Scientist: A lone histidine sits among the oily side chains of this site, on a response regulator from a Lentisphaeria bacterium. The target sequence is: MDVVIVDDALLIQMHLKSFFKNVMKYNVVATGNDGIAAVELYKDFKPDLLTLDLSMPNKNGTDALREILEFDPKARVIICSAITDANKITETLNMGACCYIKKPLIFSDPEYILQIKEDIAEALED

The starting 64-residue minibinder is: MTKLELFEKQMEEYFEILIEYHIEKYKDKPGAEEELRKWIAGIKKFNAEIYADFLEELEEEENQ

Predicted structure:
């Protein structure tokens, strides 16, 4: 499984890299820090999975999600965002995001890690 | 601000967020004080590992 991680926070990028490499045993092939990079990296790498922050400069994550899915309707995009508004969560899932992970990422907690691992694995089975 | 300085600032903010999260999660449960001590120790260990990984990546970028 090849993964692209897109988030403008360096710490979130490092957290997600560690999680995918060590817990999921996936290969992180690229990282990006804005919505333009999200679209470009998806097109360049065609990863099995892309994680996407919603609150990024230059092109917000909702616009990037829309463009990625217009390019490849089978794209597997996981939203990873601090936005907890139910309407936004529903909007991105209805657009076709396969999973929504709320920040903060509690990767210091083994129980939390196992729950996130199971949630992602289930989303990718479909 | 350097990449390292930005990362260190983000780690400080993250530490505070995790403390607040664990306090809220356990505020009404017995044993909250002991559980908080366990979370703080785990957070410090995890953050040290992530920091070391970041420094390693930063060194690799500087050597290219």

Colleague: That is the target's His15, on a helix with Leu10, Leu11, Met14 and Lys17, beside a loop running from Pro104 to Ser108. Two binder helices cover the site. Every structure and effect here is a computational prediction, judged at the interface, rather than a measurement.

Scientist: What does Q10L/E57D do? The binder's Gln10 hydrogen-bonds to the backbone of target Leu11, while its Glu57 lies against Met14 and forms a salt bridge with Lys17.

Colleague: It is predicted to impair binding. The leucine still touches target Leu11 but cannot hydrogen-bond, and the shorter aspartate keeps the salt bridge but leaves Met14. Either loss could matter.

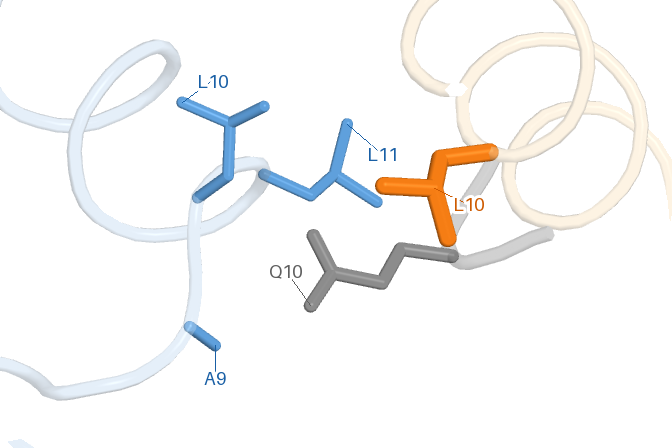
Q10L beside target Ala9, Leu10 and Leu11, with the old side chain gray, the new one orange and the target blue. Throughout, dashed lines are the polar contacts of just the one model drawn; only those that persist from model to model count as bonds in the text.

Scientist: And K25E/I50W? Binder Lys25 pairs with target Asp109, and Ile50 rests on His15.

Colleague: That ranks far worse, with no reliable placement of the binder. Glutamate may repel Asp109, or tryptophan may crowd His15.

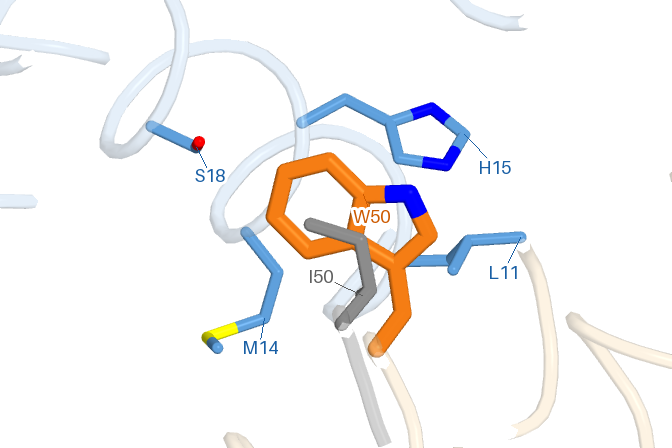
I50W near target Leu11, Met14, His15 and Ser18.

Scientist: Y21E/I50L alters the same isoleucine, plus the binder tyrosine lying on target Ile106.

Colleague: It is predicted to be strongly deleterious, again without a dependable pose. A charge may suit Ile106 poorly, or His15 may need isoleucine's particular shape.

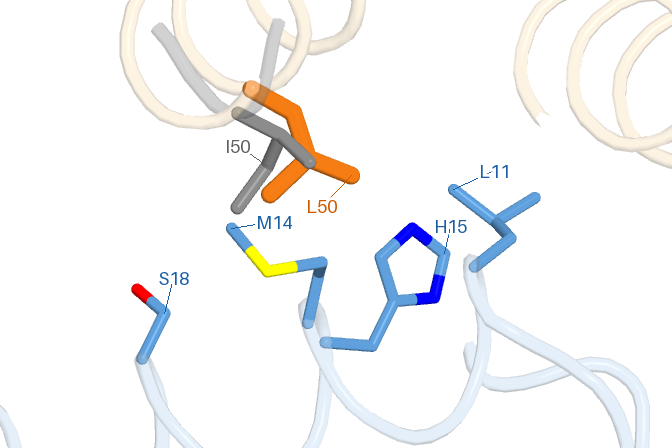
I50L near target Leu11, Met14, His15 and Ser18.

Scientist: What about F7L/F54L? Both binder rings touch target Met14, and Phe7 also covers Leu10 and Leu11.

Colleague: The pair is predicted to be neutral. Leu7 keeps both target leucines and Leu54 keeps Met14, suggesting that this patch needs hydrophobic cover more than aromatic rings.

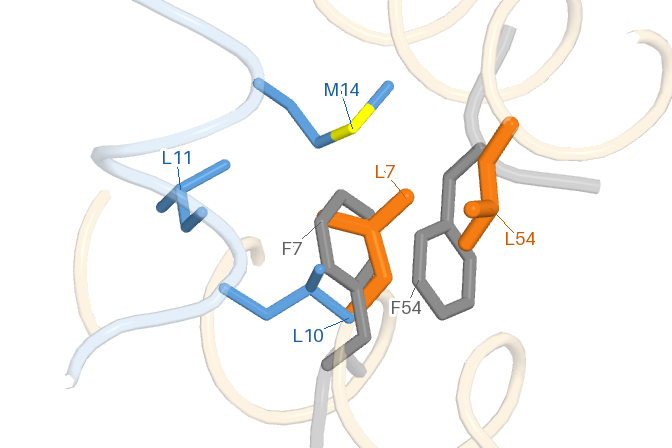
F7L/F54L against target Leu10, Leu11 and Met14.

Scientist: F7E/W39H replaces that Phe7 and binder Trp39, which leans on target Asp109.

Colleague: This mutant ranks far worse, and its docking is uncertain. Burying a carboxylate among leucines is a plausible cost, though His39 may contribute.

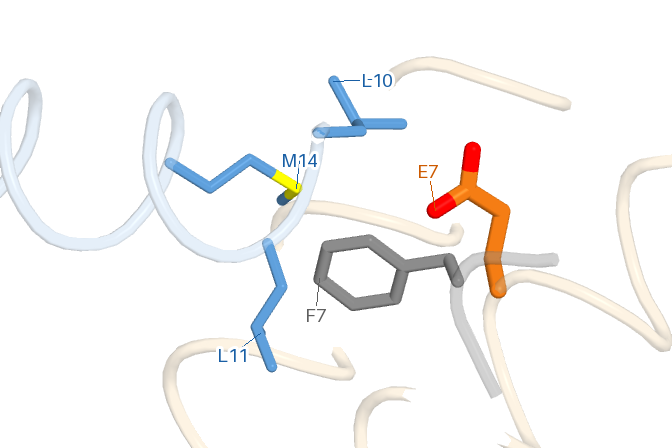
F7E by target Leu10, Leu11 and Met14.

Scientist: In L6I/D28G, neither original binder residue has a steady target contact. What happens?

Colleague: Binding is predicted to improve, and this becomes the working design. Ile6 reaches target Leu10, perhaps extending the hydrophobic cover, and binder Tyr14 picks up Pro104. Gly28, in a loop, stays off the target, so contacts cannot explain any part it plays.

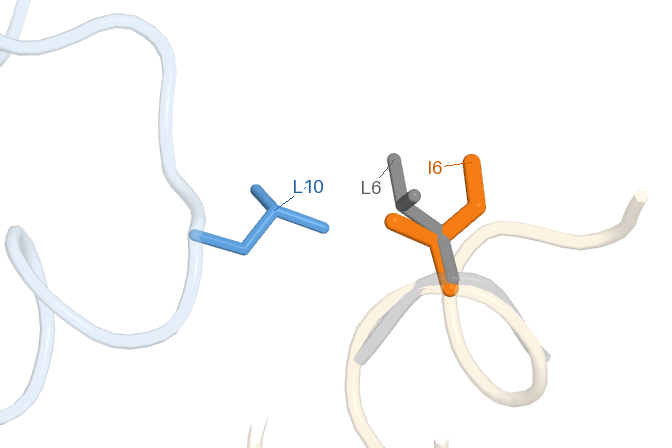
L6I next to target Leu10.

Scientist: From there, Y21A/E57L? Binder Tyr21 now only grazes target Ile106, while Glu57 still meets Met14 and Lys17.

Colleague: It ranks far worse than the working design. Ala21 loses touch, and Leu57 merely brushes its neighbors. The missing salt bridge and the missing ring could both hurt.

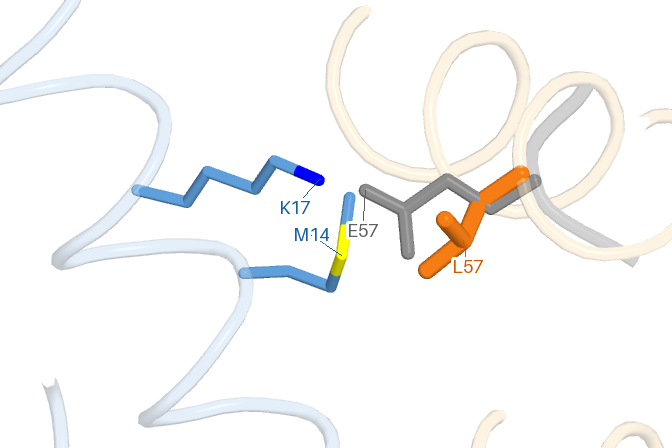
E57L beside target Met14 and Lys17.

Scientist: Consider Q10Y/Y14I/L18W/F46L. Binder Gln10 hydrogen-bonds to the backbone of target Leu10 and Leu11. Tyr14 bonds to the Leu105 backbone amid Leu11, His15 and Pro104. Leu18 touches Pro104, and Phe46 meets His15, Phe107 and Ser108.

Colleague: These changes are predicted to impair binding severely. Trp18 spreads across the target loop and bonds to Leu105, but binder positions 10 and 14 lose their hydrogen bonds, and Leu46 hardly reaches Phe107. The new contacts apparently cannot replace the old.

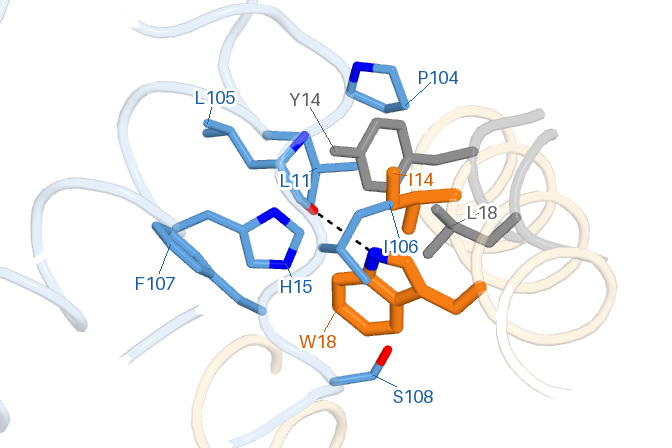
Y14I/L18W among target Leu11, His15 and Pro104 through Ser108.

Scientist: And M11Q/F46Y, changing the binder methionine on target Leu11 along with that Phe46?

Colleague: The ranking is essentially unchanged. Both new residues keep the same partners, probably because glutamine has similar reach and tyrosine preserves the ring.

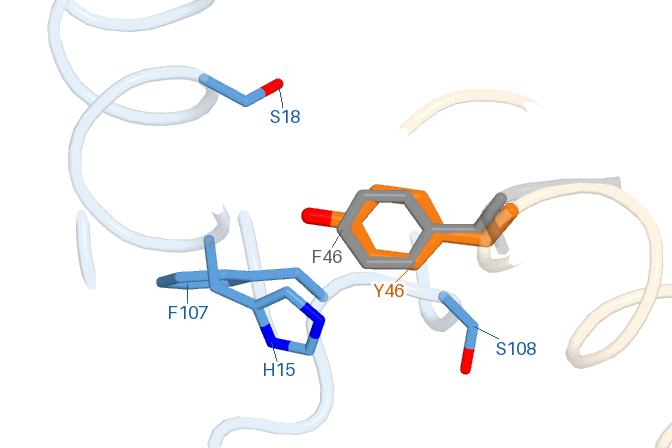
F46Y near target His15, Ser18, Phe107 and Ser108.

Scientist: Q10E/I43Q/K44R/F46Y revisits binder Gln10 and Phe46. Ile43 skims target Ser108, and Lys44 has no steady partner.

Colleague: This ranks better, and all four changes enter the working design. Glu10 retains the backbone bonds and adds packing on target Leu10, while Gln43 hydrogen-bonds to Ser108. Tyr46 keeps the ring's contacts, and Arg44 makes none. A carboxylate suits backbone NH groups, so Glu10 and Gln43 are plausible contributors, though neither is isolated.

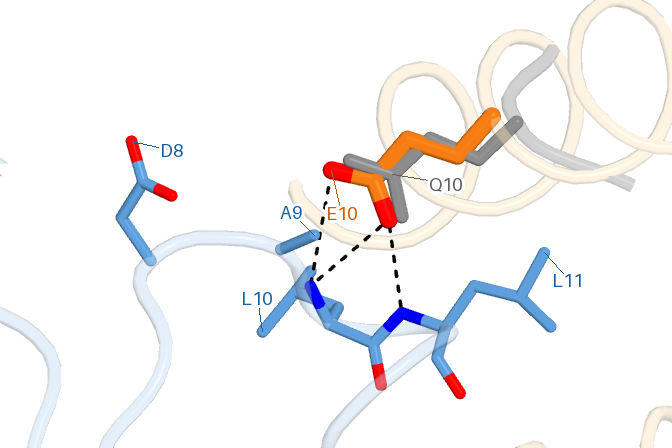
Q10E beside target Asp8, Ala9, Leu10 and Leu11.

Scientist: What of K3R/E10S/G42N/F54I? Besides that Glu10, binder Lys3 touches target Leu10, Gly42 grazes Ser108, and Phe54 covers Leu10 and Met14.

Colleague: It is predicted to be highly deleterious, leaving no trustworthy complex. Serine may be too short for the backbone bonds, but the other changes cloud the cause.

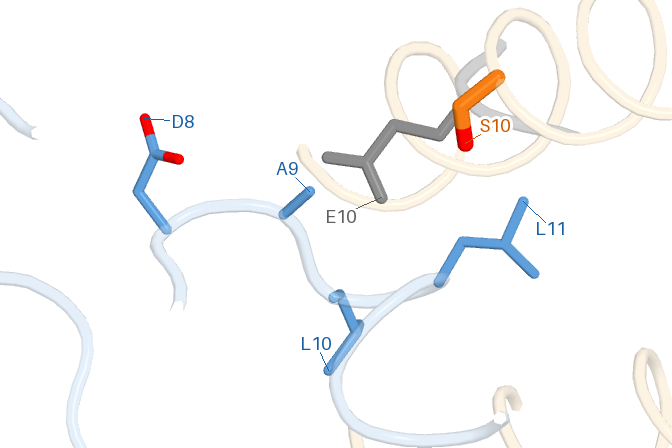
E10S beside target Asp8, Ala9, Leu10 and Leu11.

Scientist: And M11Y/Y21M/K25E/G42S? Binder Met11 sits on target Leu11 and Tyr21 on Ile106, while Lys25 and Gly42 just brush Asp109 and Ser108.

Colleague: That mutant ranks far worse. Tyr11 scarcely touches Leu11, Met21 shifts to Pro104, and Glu25 and Ser42 find no steady partner. Binder Ile50 also leaves His15, so the packing may be broadly disturbed.

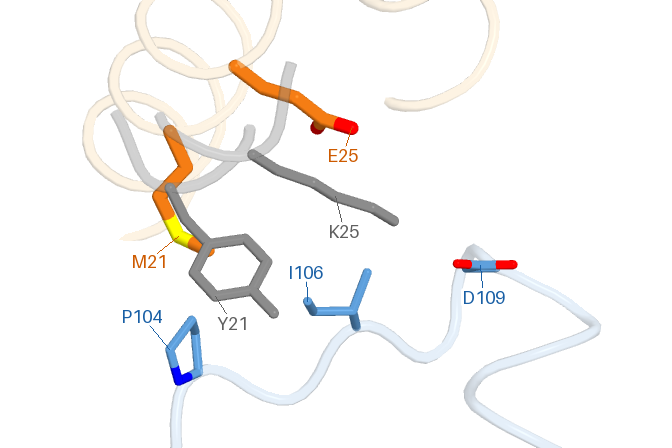
Y21M/K25E near target Pro104, Ile106 and Asp109.

Scientist: In E16R/E35K/W39F/Q43I, the binder glutamates are off the interface, Trp39 grazes target Ile106 and Ser108, and Gln43 bonds to Ser108.

Colleague: The set is predicted to be neutral. The reversed charges stay clear of the target, and Phe39 and Ile43 only skim Ser108. That hydrogen bond may be dispensable, or its loss offset.

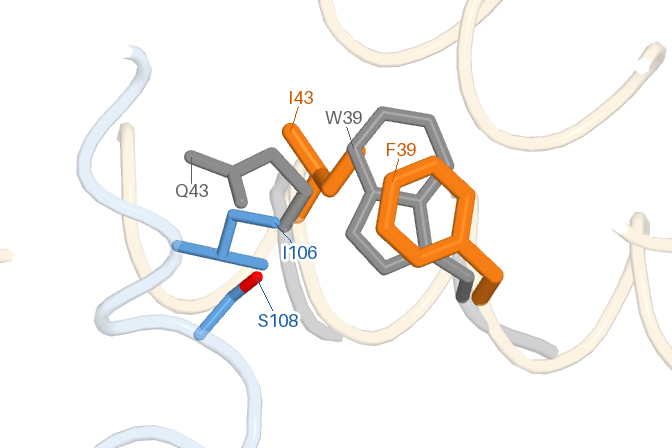
W39F/Q43I by target Ile106 and Ser108.

Scientist: How does M11Q/Y21L fare, replacing the binder's contacts with target Leu11 and Ile106?

Colleague: It ranks about level. Gln11 stays on Leu11, and Leu21 moves to Pro104, so another hydrophobic residue seems able to serve here.

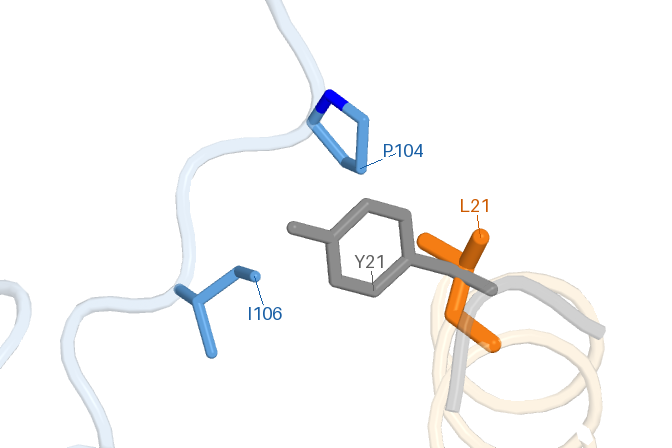
Y21L near target Pro104 and Ile106.

Scientist: And M11Q/W39F? Binder Met11 lies on target Leu11, and Trp39 lightly touches Ile106 and Ser108.

Colleague: Together they are predicted to be beneficial, and both join the working design. Gln11 keeps Leu11, while Phe39 settles onto Ile106, perhaps because the smaller ring fits more closely. Each appeared earlier in neutral mutants, so context seems to matter.

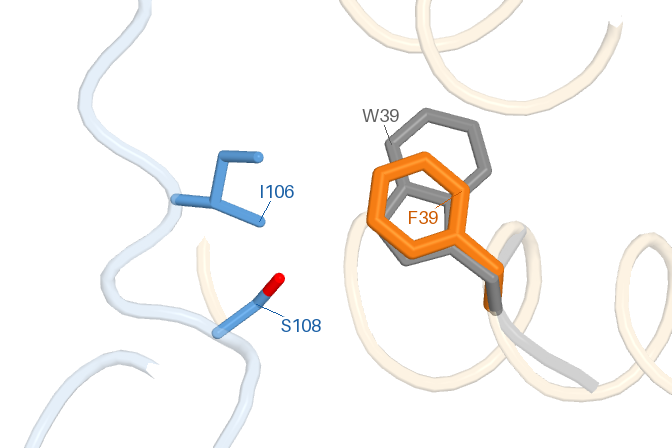
W39F by target Ile106 and Ser108.

Scientist: What about L18A/E57Q? Binder Leu18 rests on target Pro104, and Glu57 meets Met14 and Lys17.

Colleague: It ranks worse. Ala18 gives up Pro104, and Gln57 leaves Met14 and trades the salt bridge for a hydrogen bond. Reduced packing and lost charge pairing are both plausible causes.

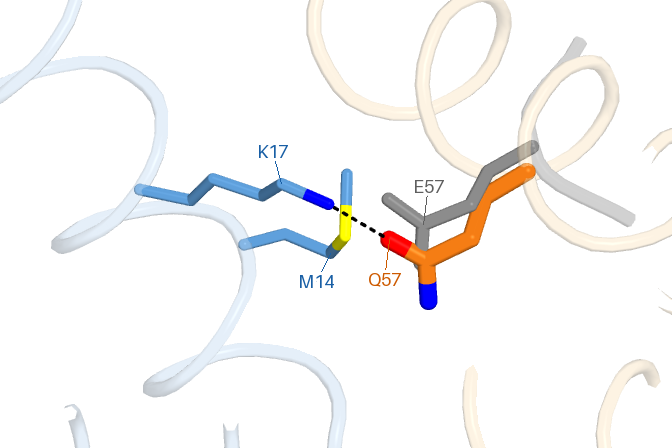
E57Q beside target Met14 and Lys17.

Scientist: Which design comes out best?

Colleague: The one carrying L6I/Q10E/M11Q/D28G/W39F/I43Q/K44R/F46Y. It ranks far better than the start, with a confidently predicted interface. Its sequence is: MTKLEIFEKEQEEYFEILIEYHIEKYKGKPGAEEELRKFIAGQRKYNAEIYADFLEELEEEENQ

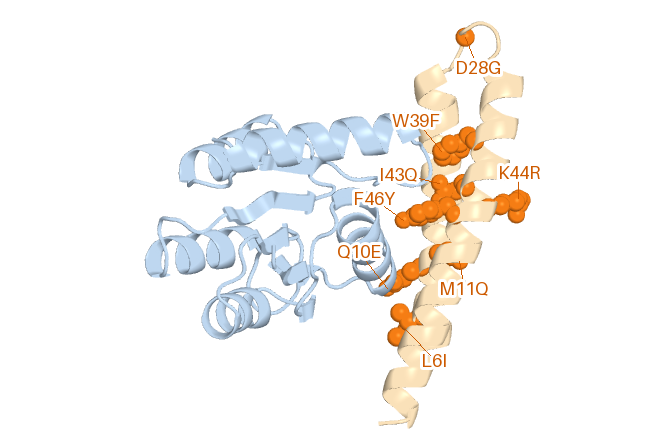
The final complex, with the target pale blue, the binder pale orange and side chains that differ from the start as orange spheres.

Scientist: So what does this target want from a binder?

Colleague: The predictions favor hydrophobic cover over the target's Leu10, Leu11 and Met14 from binder positions 6, 7 and 54, with leucine tolerated at the latter two. Around target His15 they favor Tyr14, Ile50 and an aromatic ring at 46. Along Pro104 and Ile106 they favor Leu18, Phe39, and tyrosine or leucine at 21.

The favored polar anchors are binder Glu10 and Tyr14, bonding to the target backbone, and Glu57, pairing with target Lys17. Gln43's bond to target Ser108 looks more optional.

They argue against acids at binder positions 7, 21 and 25, alanine at 18 or 21, removing the hydrogen-bonding groups at 10 and 14, and replacing Ile50 or Glu57. Because the changes come in combinations, each of these preferences remains an inference.